The surface this binder covers on its target, an L-amino acid amidase from Pseudomonadota, consists of a β-strand, the loop leading into it and the neighbouring helices. The binder, a 64-residue miniprotein, pairs its third strand with that target strand through backbone hydrogen bonds and rests its first helix against the target's N-terminal helix.

Target sequence: MLGAEFAVTKPEGLKALVIANSPAAMSTWISEANRLREDLPPEVQATLLEHEAAGTTGSAAYKAATEVFNERHVCRVVPMPPEVKRTFDAIDADPTVYHTMNGPNEFHVVGTMKDWTIVGRLAAIDVPTLLISGRFDEATVACVQPYADEIPDVRWTIFEASSHMPHVEERAACMAVVGAFLDEVAA

Starting binder: MAEFYRRGGAVLIVLDDKDGNPQEVLFVTDSIEFVRALRRAIREREGLSPRSEEVFDEVEEYLR

A model of the two together, with the target as the first chain:
């Protein structure tokens, strides 16, 4: 979000952008997350809703239900790689900033970021731009679409076996795509 | 993990947040002035982690 906001100011000296796994608006992120949750097992859906209504999103049951969503739409490598797991463990240990800005997890956004959008401002990005997504990404095609629609010089690679972390889930293919883009734009 | 990648005279800047997660927007530049402007913008709005400050020091050294 901060990076996209800086890019639309047309800073001098920018050669190119890579936008990875990012929504253009939090309202779309929220609506798409709700759509994705509807595909979860009914008992998982019920657990998520119960704890959200009760304000008990720190409970072990809520965290276990969250893992079902995350294995589908955040990181599809099971068991979760240690570096990814450390990130989620750190958020659980001191969640204040994350919960203030987002909410208890990636798909229940209630924090101060909920109204953020860059839609309608992206045509200002006048450099070559690579969009990266996973097919199962919680940042769905609908979340990313405004970047593809508004940025004049844009290309979009969707990794068919990945969700939110193609750089982990399909590392070799992801690095090849980014590397080829860098070779093109740095020439 | 915060780092940068070199491609000829340009760099791709990859920054992590204070918890070590990469930012979702990555910048390609060959301009030390751009790097300094980006560094100021992030510092003013969010602050910079010690690792991100080190990366910026290295990028500025490389582009100097």
């Amino acid at each position: 979000m901060l990076g996209a906001e800086f890019a639309v100011t047309k800073p001098e000296g920018l050669k190119a952008l890579v936008i990875a796994n990012s929504p253009a608006a939090m309202s779309t992120w929220i609506s798409e997350a709700n759509r994705l949750r509807e595909d979860l097992p009914p008992e998982v859906q019920a657990t998520l809703l119960e704890h959200e209504a009760a304000g008990t999103t720190g409970s072990a049951a809520y965290k276990a239900a969250t893992e079902v969503f995350n294995e589908r739409h955040v990181c599809r490598v099971v068991p979760m790689p240690p570096e990814v797991k450390r990130t989620f463990d750190a958020i659980d240990a001191d969640p204040t900033v994350y919960h203030t800005m987002n909410g208890p997890n990636e798909f229940h956004v209630v924090g101060t970021m909920k109204d953020w959008t860059i839609v309608g401002r992206l045509a200002a990005i006048d450099v070559p731009t690579l969009l990266i997504s996973g097919r199962f990404d919680e940042a769905t095609v609908a979340c990313v679409q405004p970047y593809a629609d508004e940025i004049p010089d844009v290309r979009w690679t969707i990794f068919e076996a990945s969700s939110h972390m193609p750089h982990v889930e399909e590392r070799a293919a992801c690095m090849a795509v980014v590397g080829a883009f860098l070779d093109e734009v740095a020439a | 993990m915060a780092e940068f990648y070199r491609r000829g005279g340009a760099v791709l800047i990859v920054l992590d947040d204070k918890d070590g997660n990469p930012q979702e927007v990555l910048f390609v530049t060959d301009s030390i002035e751009f790097v300094r402007a980006l560094r100021r913008a992030i510092r003013e709005r969010e602050g910079l982690s010690p690792r991100s400050e080190e990366v910026f020091d290295e990028v500025e050294e490389y582009l100097r």

Every structure here, and every judgment that a mutation strengthens, weakens or maintains binding, is computed rather than measured. Each variant is built from the best design so far, called the incumbent, and compared with it. Mutations are always in the binder.

What happens with serine in place of Thr29, a third-strand residue that hydrogen-bonds to the backbone of target Gly13?

Prediction: The variant scores about level with the incumbent, and threonine stays. Ser29 makes the same hydrogen bond. Both side chains carry a hydroxyl, so threonine's extra methyl group probably contributes little.

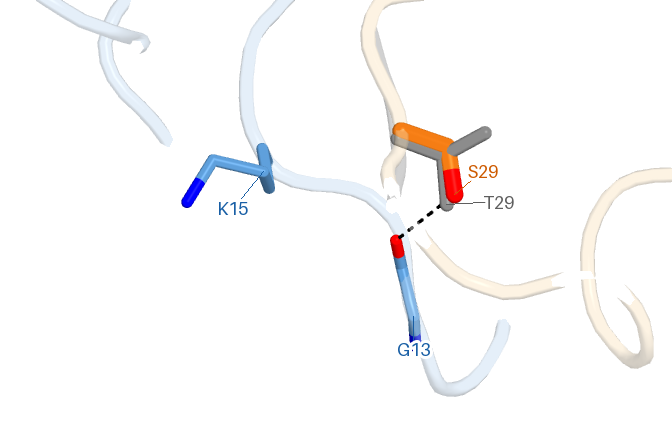
Serine in place of Thr29 near target Gly13 and Lys15, with the old side chain gray, the new one orange and target residues blue. In every panel, a dashed line is a polar contact in that particular model; the text goes by what most predictions agree on, which may be fewer bonds.

Val25, on the same strand, touches target Gly3, Ala4 and Leu17. How does phenylalanine in place of Val25 fare?

Prediction: Binding is expected to be essentially unchanged, so valine remains. The ring keeps those contacts and also reaches target Ile19 and Tyr147. There seems to be room for it, but touching more residues does not automatically improve a design.

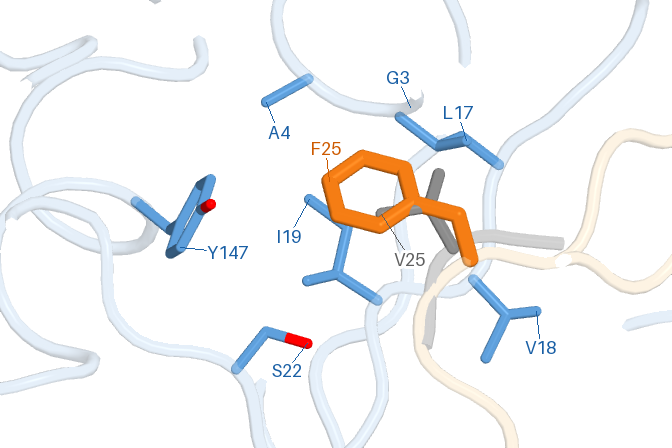
Phenylalanine in place of Val25, with target residues including Gly3, Ala4, Leu17, Ile19 and Tyr147.

What about tryptophan in place of Asp30, a loop residue that lies against target Lys15 and forms a salt bridge with it?

Prediction: The mutation is predicted to destabilize the complex severely and is discarded. The binder cannot be placed reliably, leaving its new contacts unknown. A neutral indole cannot replace the charge pairing with lysine, and its bulk may be a further problem.

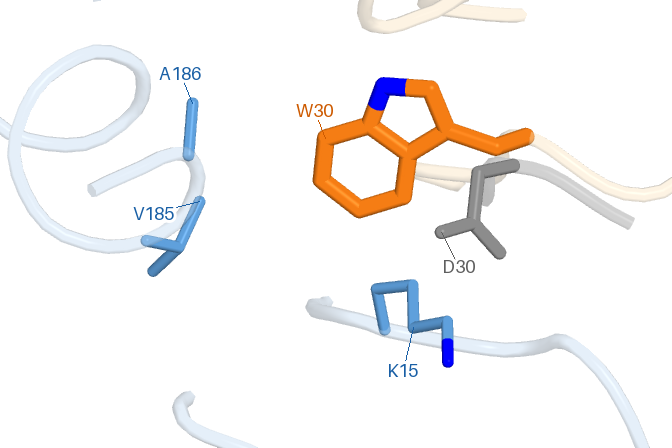
Tryptophan in place of Asp30, with target Lys15, Val185 and Ala186.

From the middle of the third strand, Phe27 nestles among target Gly3, Phe6, Leu14 and Leu17. What does isoleucine in place of Phe27 do?

Prediction: This variant scores far below the incumbent, and no trustworthy bound arrangement emerges. Isoleucine is also hydrophobic, but its shorter, branched side chain probably cannot fill the space that the flat ring occupies.

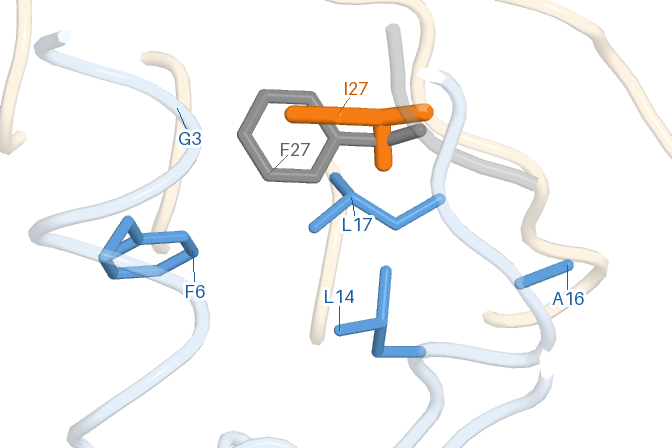
Isoleucine in place of Phe27, with target Gly3, Phe6, Leu14, Ala16 and Leu17.

On the binder's first helix, Phe34 covers target Phe6 and the loop from Pro11 to Leu14. What follows from lysine in place of Phe34?

Prediction: The mutation is predicted to diminish binding greatly and is dropped. The bound structure is uncertain, but a flexible, charged chain is probably a poor substitute for a ring lying over largely nonpolar groups, even with target Glu12 nearby.

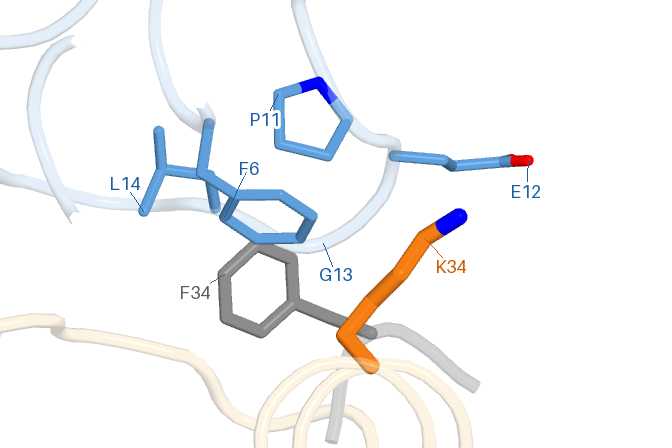
Lysine in place of Phe34, with target Phe6, Pro11, Glu12, Gly13 and Leu14.

One helical turn along, Leu38 also contacts target Phe6. How does the complex respond to valine in place of Leu38?

Prediction: The variant scores below the incumbent, so leucine stays. Val38 still meets Phe6, but binder Ala41 loses touch with that ring, and binder Phe34 with target Glu12. The shorter side chain may change how the helix sits.

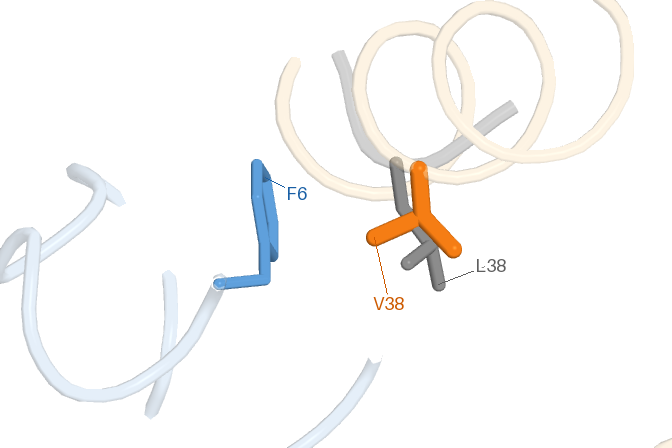
Valine in place of Leu38, beside target Phe6.

What is the effect of isoleucine in place of Thr29, the residue hydrogen-bonded to the backbone of target Gly13?

Prediction: Isoleucine is predicted to destabilize the complex greatly and is not kept. No dependable model of the contacts results. Isoleucine branches like threonine but is larger and has no hydroxyl. Since serine is tolerated, the hydroxyl, small size or both appear to matter.

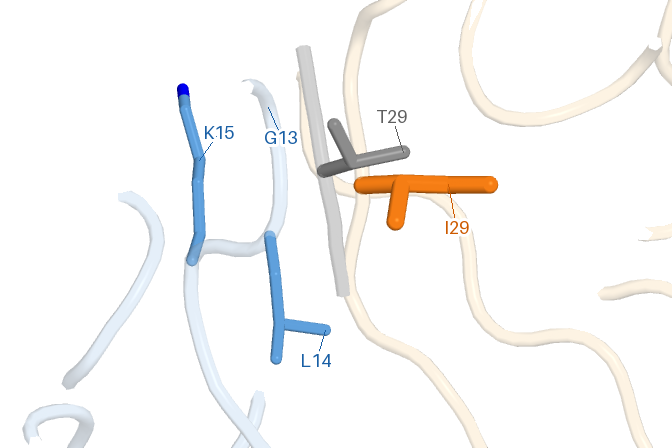
Isoleucine in place of Thr29, with target Gly13, Leu14 and Lys15.

Ser31, in the loop after the third strand, rests against target Gly13. Where does threonine in place of Ser31 rank?

Prediction: It scores on a par with the incumbent, which stands. Thr31 only grazes Gly13, while binder Val28 gains a contact with target Leu182. These small shifts may offset each other or simply matter little.

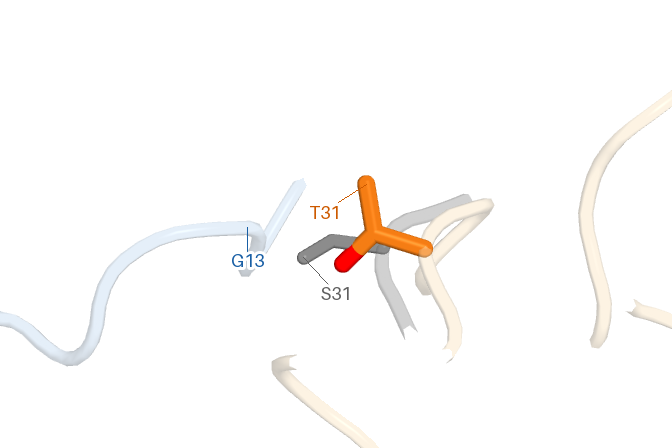
Threonine in place of Ser31, near target Gly13.

Arg7, on the first strand, touches target Leu182 and forms a salt bridge with Asp183, while Arg45, on the first helix, touches target Leu2. What comes of leucine in place of Arg7 together with methionine in place of Arg45?

Prediction: The pair is predicted to preserve binding, and neither mutation is adopted. Leu7 trades the old contacts for target Ala186, and Met45 still meets Leu2. Binder Val28 picks up target Lys15, and binder Ala37 picks up target Phe6. The salt bridge may be dispensable, or the new packing may compensate for it.

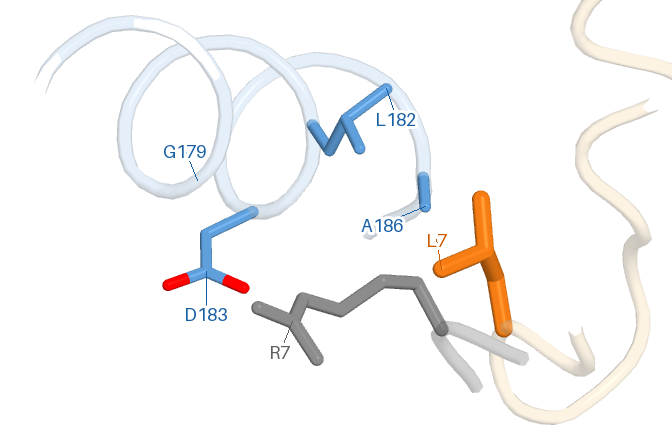
Leucine in place of Arg7, with target Gly179, Leu182, Asp183 and Ala186.

Ile42, on the first helix, leans on target Leu2. What happens with phenylalanine in place of Ile42?

Prediction: The mutation is predicted to boost binding, and this variant becomes the incumbent. Phe42 keeps the Leu2 contact and extends to target Gly3. With no side chain, glycine leaves its backbone exposed, and a flat ring plausibly covers that surface well.

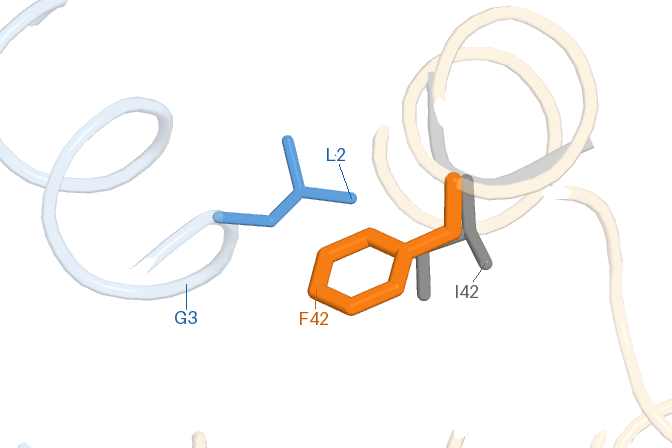
Phenylalanine in place of Ile42, with target Leu2 and Gly3.

How does glycine in place of Phe27 fare, at the position that contacts target Gly3, Phe6, Leu14 and Leu17?

Prediction: It scores far below the incumbent and is set aside. Gly27 merely brushes target Leu14 and Ala16. Binder Ala10 also loses target Lys15, and binder Glu24 loses its hydrogen bond and packing with target Ser22. As with isoleucine, the missing ring is the likely cause, and glycine may loosen the strand too.

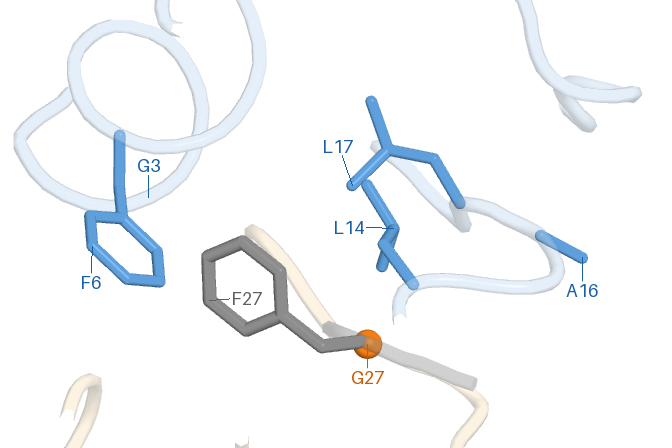
Glycine in place of Phe27, with target Gly3, Phe6, Leu14, Ala16 and Leu17.

What about valine in place of Ala41, a helix residue that touches target Phe6?

Prediction: Valine is predicted to stabilize the complex and joins Phe42 in the new incumbent. Its partner is still Phe6, so the contacts alone do not explain the gain. The larger side chain may fit more snugly against the ring.

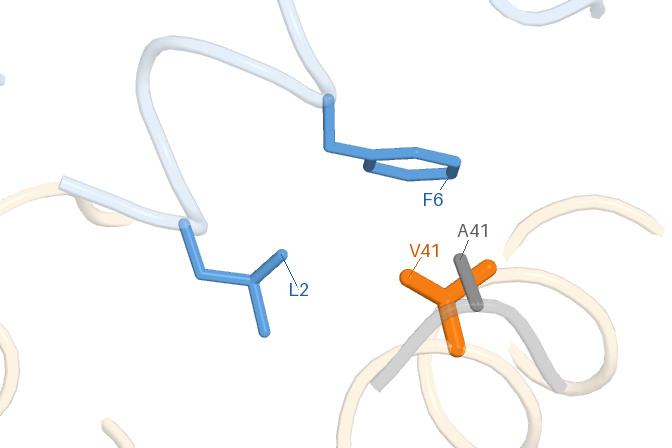
Valine in place of Ala41, with target Leu2 and Phe6.

In the incumbent, Val25 touches target Gly3 and Ala4, and Thr29 bonds to the backbone of target Gly13. What results from tryptophan in place of Val25 plus tyrosine in place of Thr29?

Prediction: Together they are predicted to diminish binding sharply, and both are dropped. The binder's position cannot be assigned with confidence. Tyrosine is a reasonable suspect, since position 29 fares badly with isoleucine whereas position 25 accepts phenylalanine, but neither mutation is tested alone.

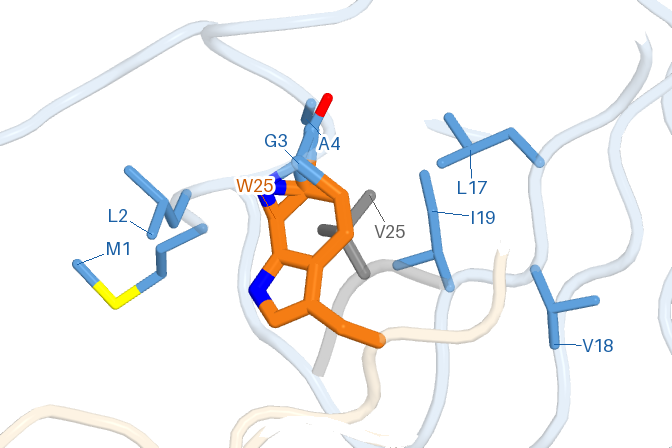
Tryptophan in place of Val25, with target Met1 through Ala4 and Leu17 through Ile19.

Phe42 lies across target Leu2 and Gly3. What does alanine in place of Phe42 do?

Prediction: The variant scores far below the incumbent, so the ring stays. Ala42 hardly reaches Leu2, and binder Val28 loses target Leu182, although binder Phe34 gains target Glu12. Taken with the isoleucine comparison, this suggests that the position rewards broad hydrophobic coverage.

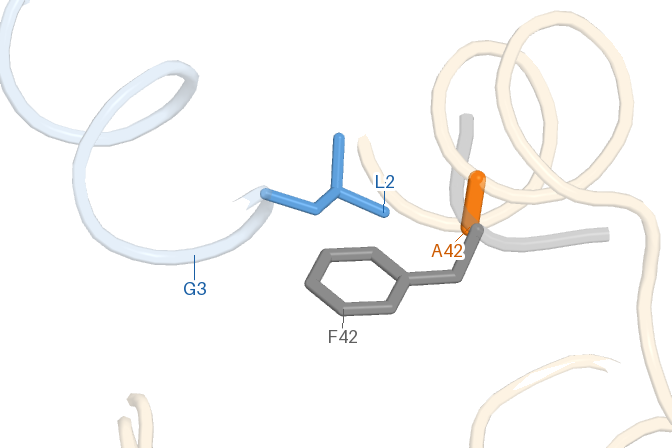
Alanine in place of Phe42, with target Leu2 and Gly3.

The loop residue Asp19 is only just in reach of target Thr87. Glu24, just before the third strand, pairs its backbone with target Ala20, lies against Ser22 and hydrogen-bonds to Ser22 and His164. How does asparagine in place of Asp19 fare alongside proline in place of Glu24?

Prediction: The combination scores above the incumbent and replaces it. Asn19 meets target Ile91, while Pro24 retains only the backbone bond to Ala20. Binder Asn21, Phe34 and Val41 gain contacts with target Thr87, Glu12 and Leu2, respectively. Proline may stiffen the approach to the strand, and shedding negative charge may help the loop settle, but neither mutation can be credited separately.

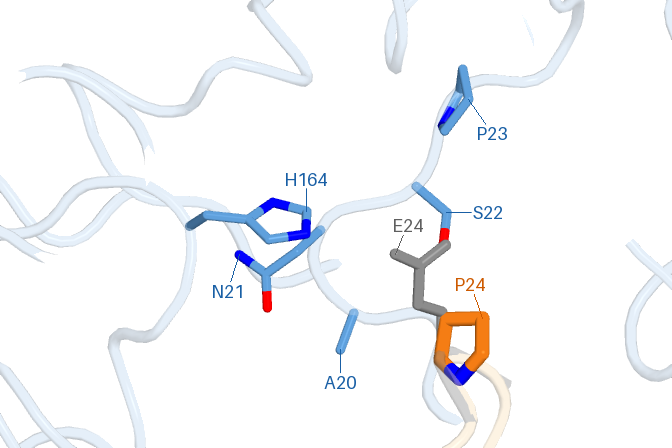
Proline in place of Glu24, with target Ala20 through Pro23 and His164.

Leu12, on the second strand, sits against target Leu182. What follows from tyrosine in place of Leu12?

Prediction: Tyrosine is predicted to destabilize the complex substantially, and leucine stays. Tyr12 still touches Leu182 and adds a hydrogen bond to its backbone, while binder Val28 gains target Lys15. However, binder Arg7, Ala10 and Phe27 lose target Leu182, Lys15 and Phe6, respectively. The larger ring probably disturbs the surrounding fit by more than a hydrogen bond can repay.

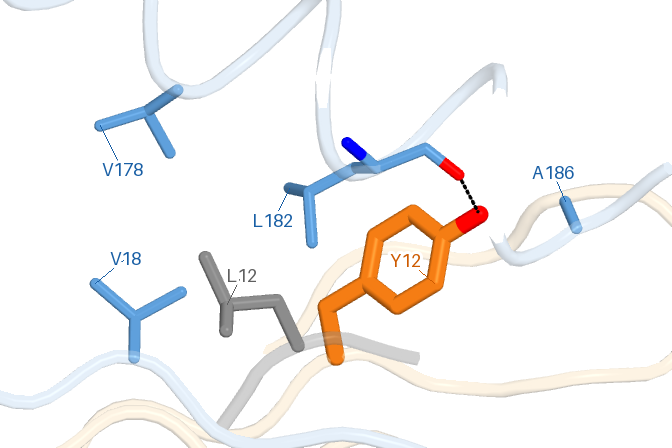
Tyrosine in place of Leu12, with target Val18, Val178, Leu182 and Ala186.

The best design of the series carries Asn19, Pro24, Val41 and Phe42. It scores far above the starting binder, and its interface is modelled with confidence.

Final binder: MAEFYRRGGAVLIVLDDKNGNPQPVLFVTDSIEFVRALRRVFREREGLSPRSEEVFDEVEEYLR

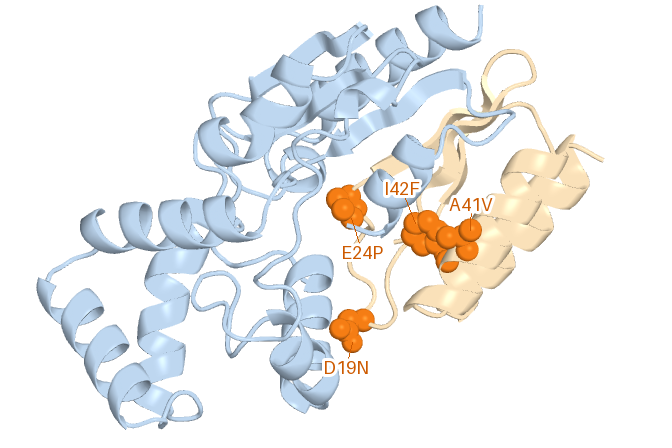
The whole final complex, with the target pale blue, the binder pale orange and side chains that differ from the start as orange spheres.

For this target, the predictions favor a binder whose backbone, at positions 24, 26 and 28, pairs with the target strand from Lys15 to Ala20. Around that pairing, they favor aromatic rings at binder positions 27 and 34 against target Phe6 and Leu14, a small hydroxyl-bearing residue at 29 for the backbone of target Gly13, and aspartate at 30 opposite target Lys15. Along the binder helix, leucine at 38, valine at 41 and phenylalanine at 42 are the preferred cover for target Leu2, Gly3 and Phe6. Binder Asn19 and Pro24 are favored as a pair.

Binder positions 25 and 31, and 7 and 45 together, allow some variation without predicted gain. The predictions argue against shrinking the hydrophobic side chains at 27, 38 or 42, putting lysine at 34, or adding bulk at 12, 29 or 30.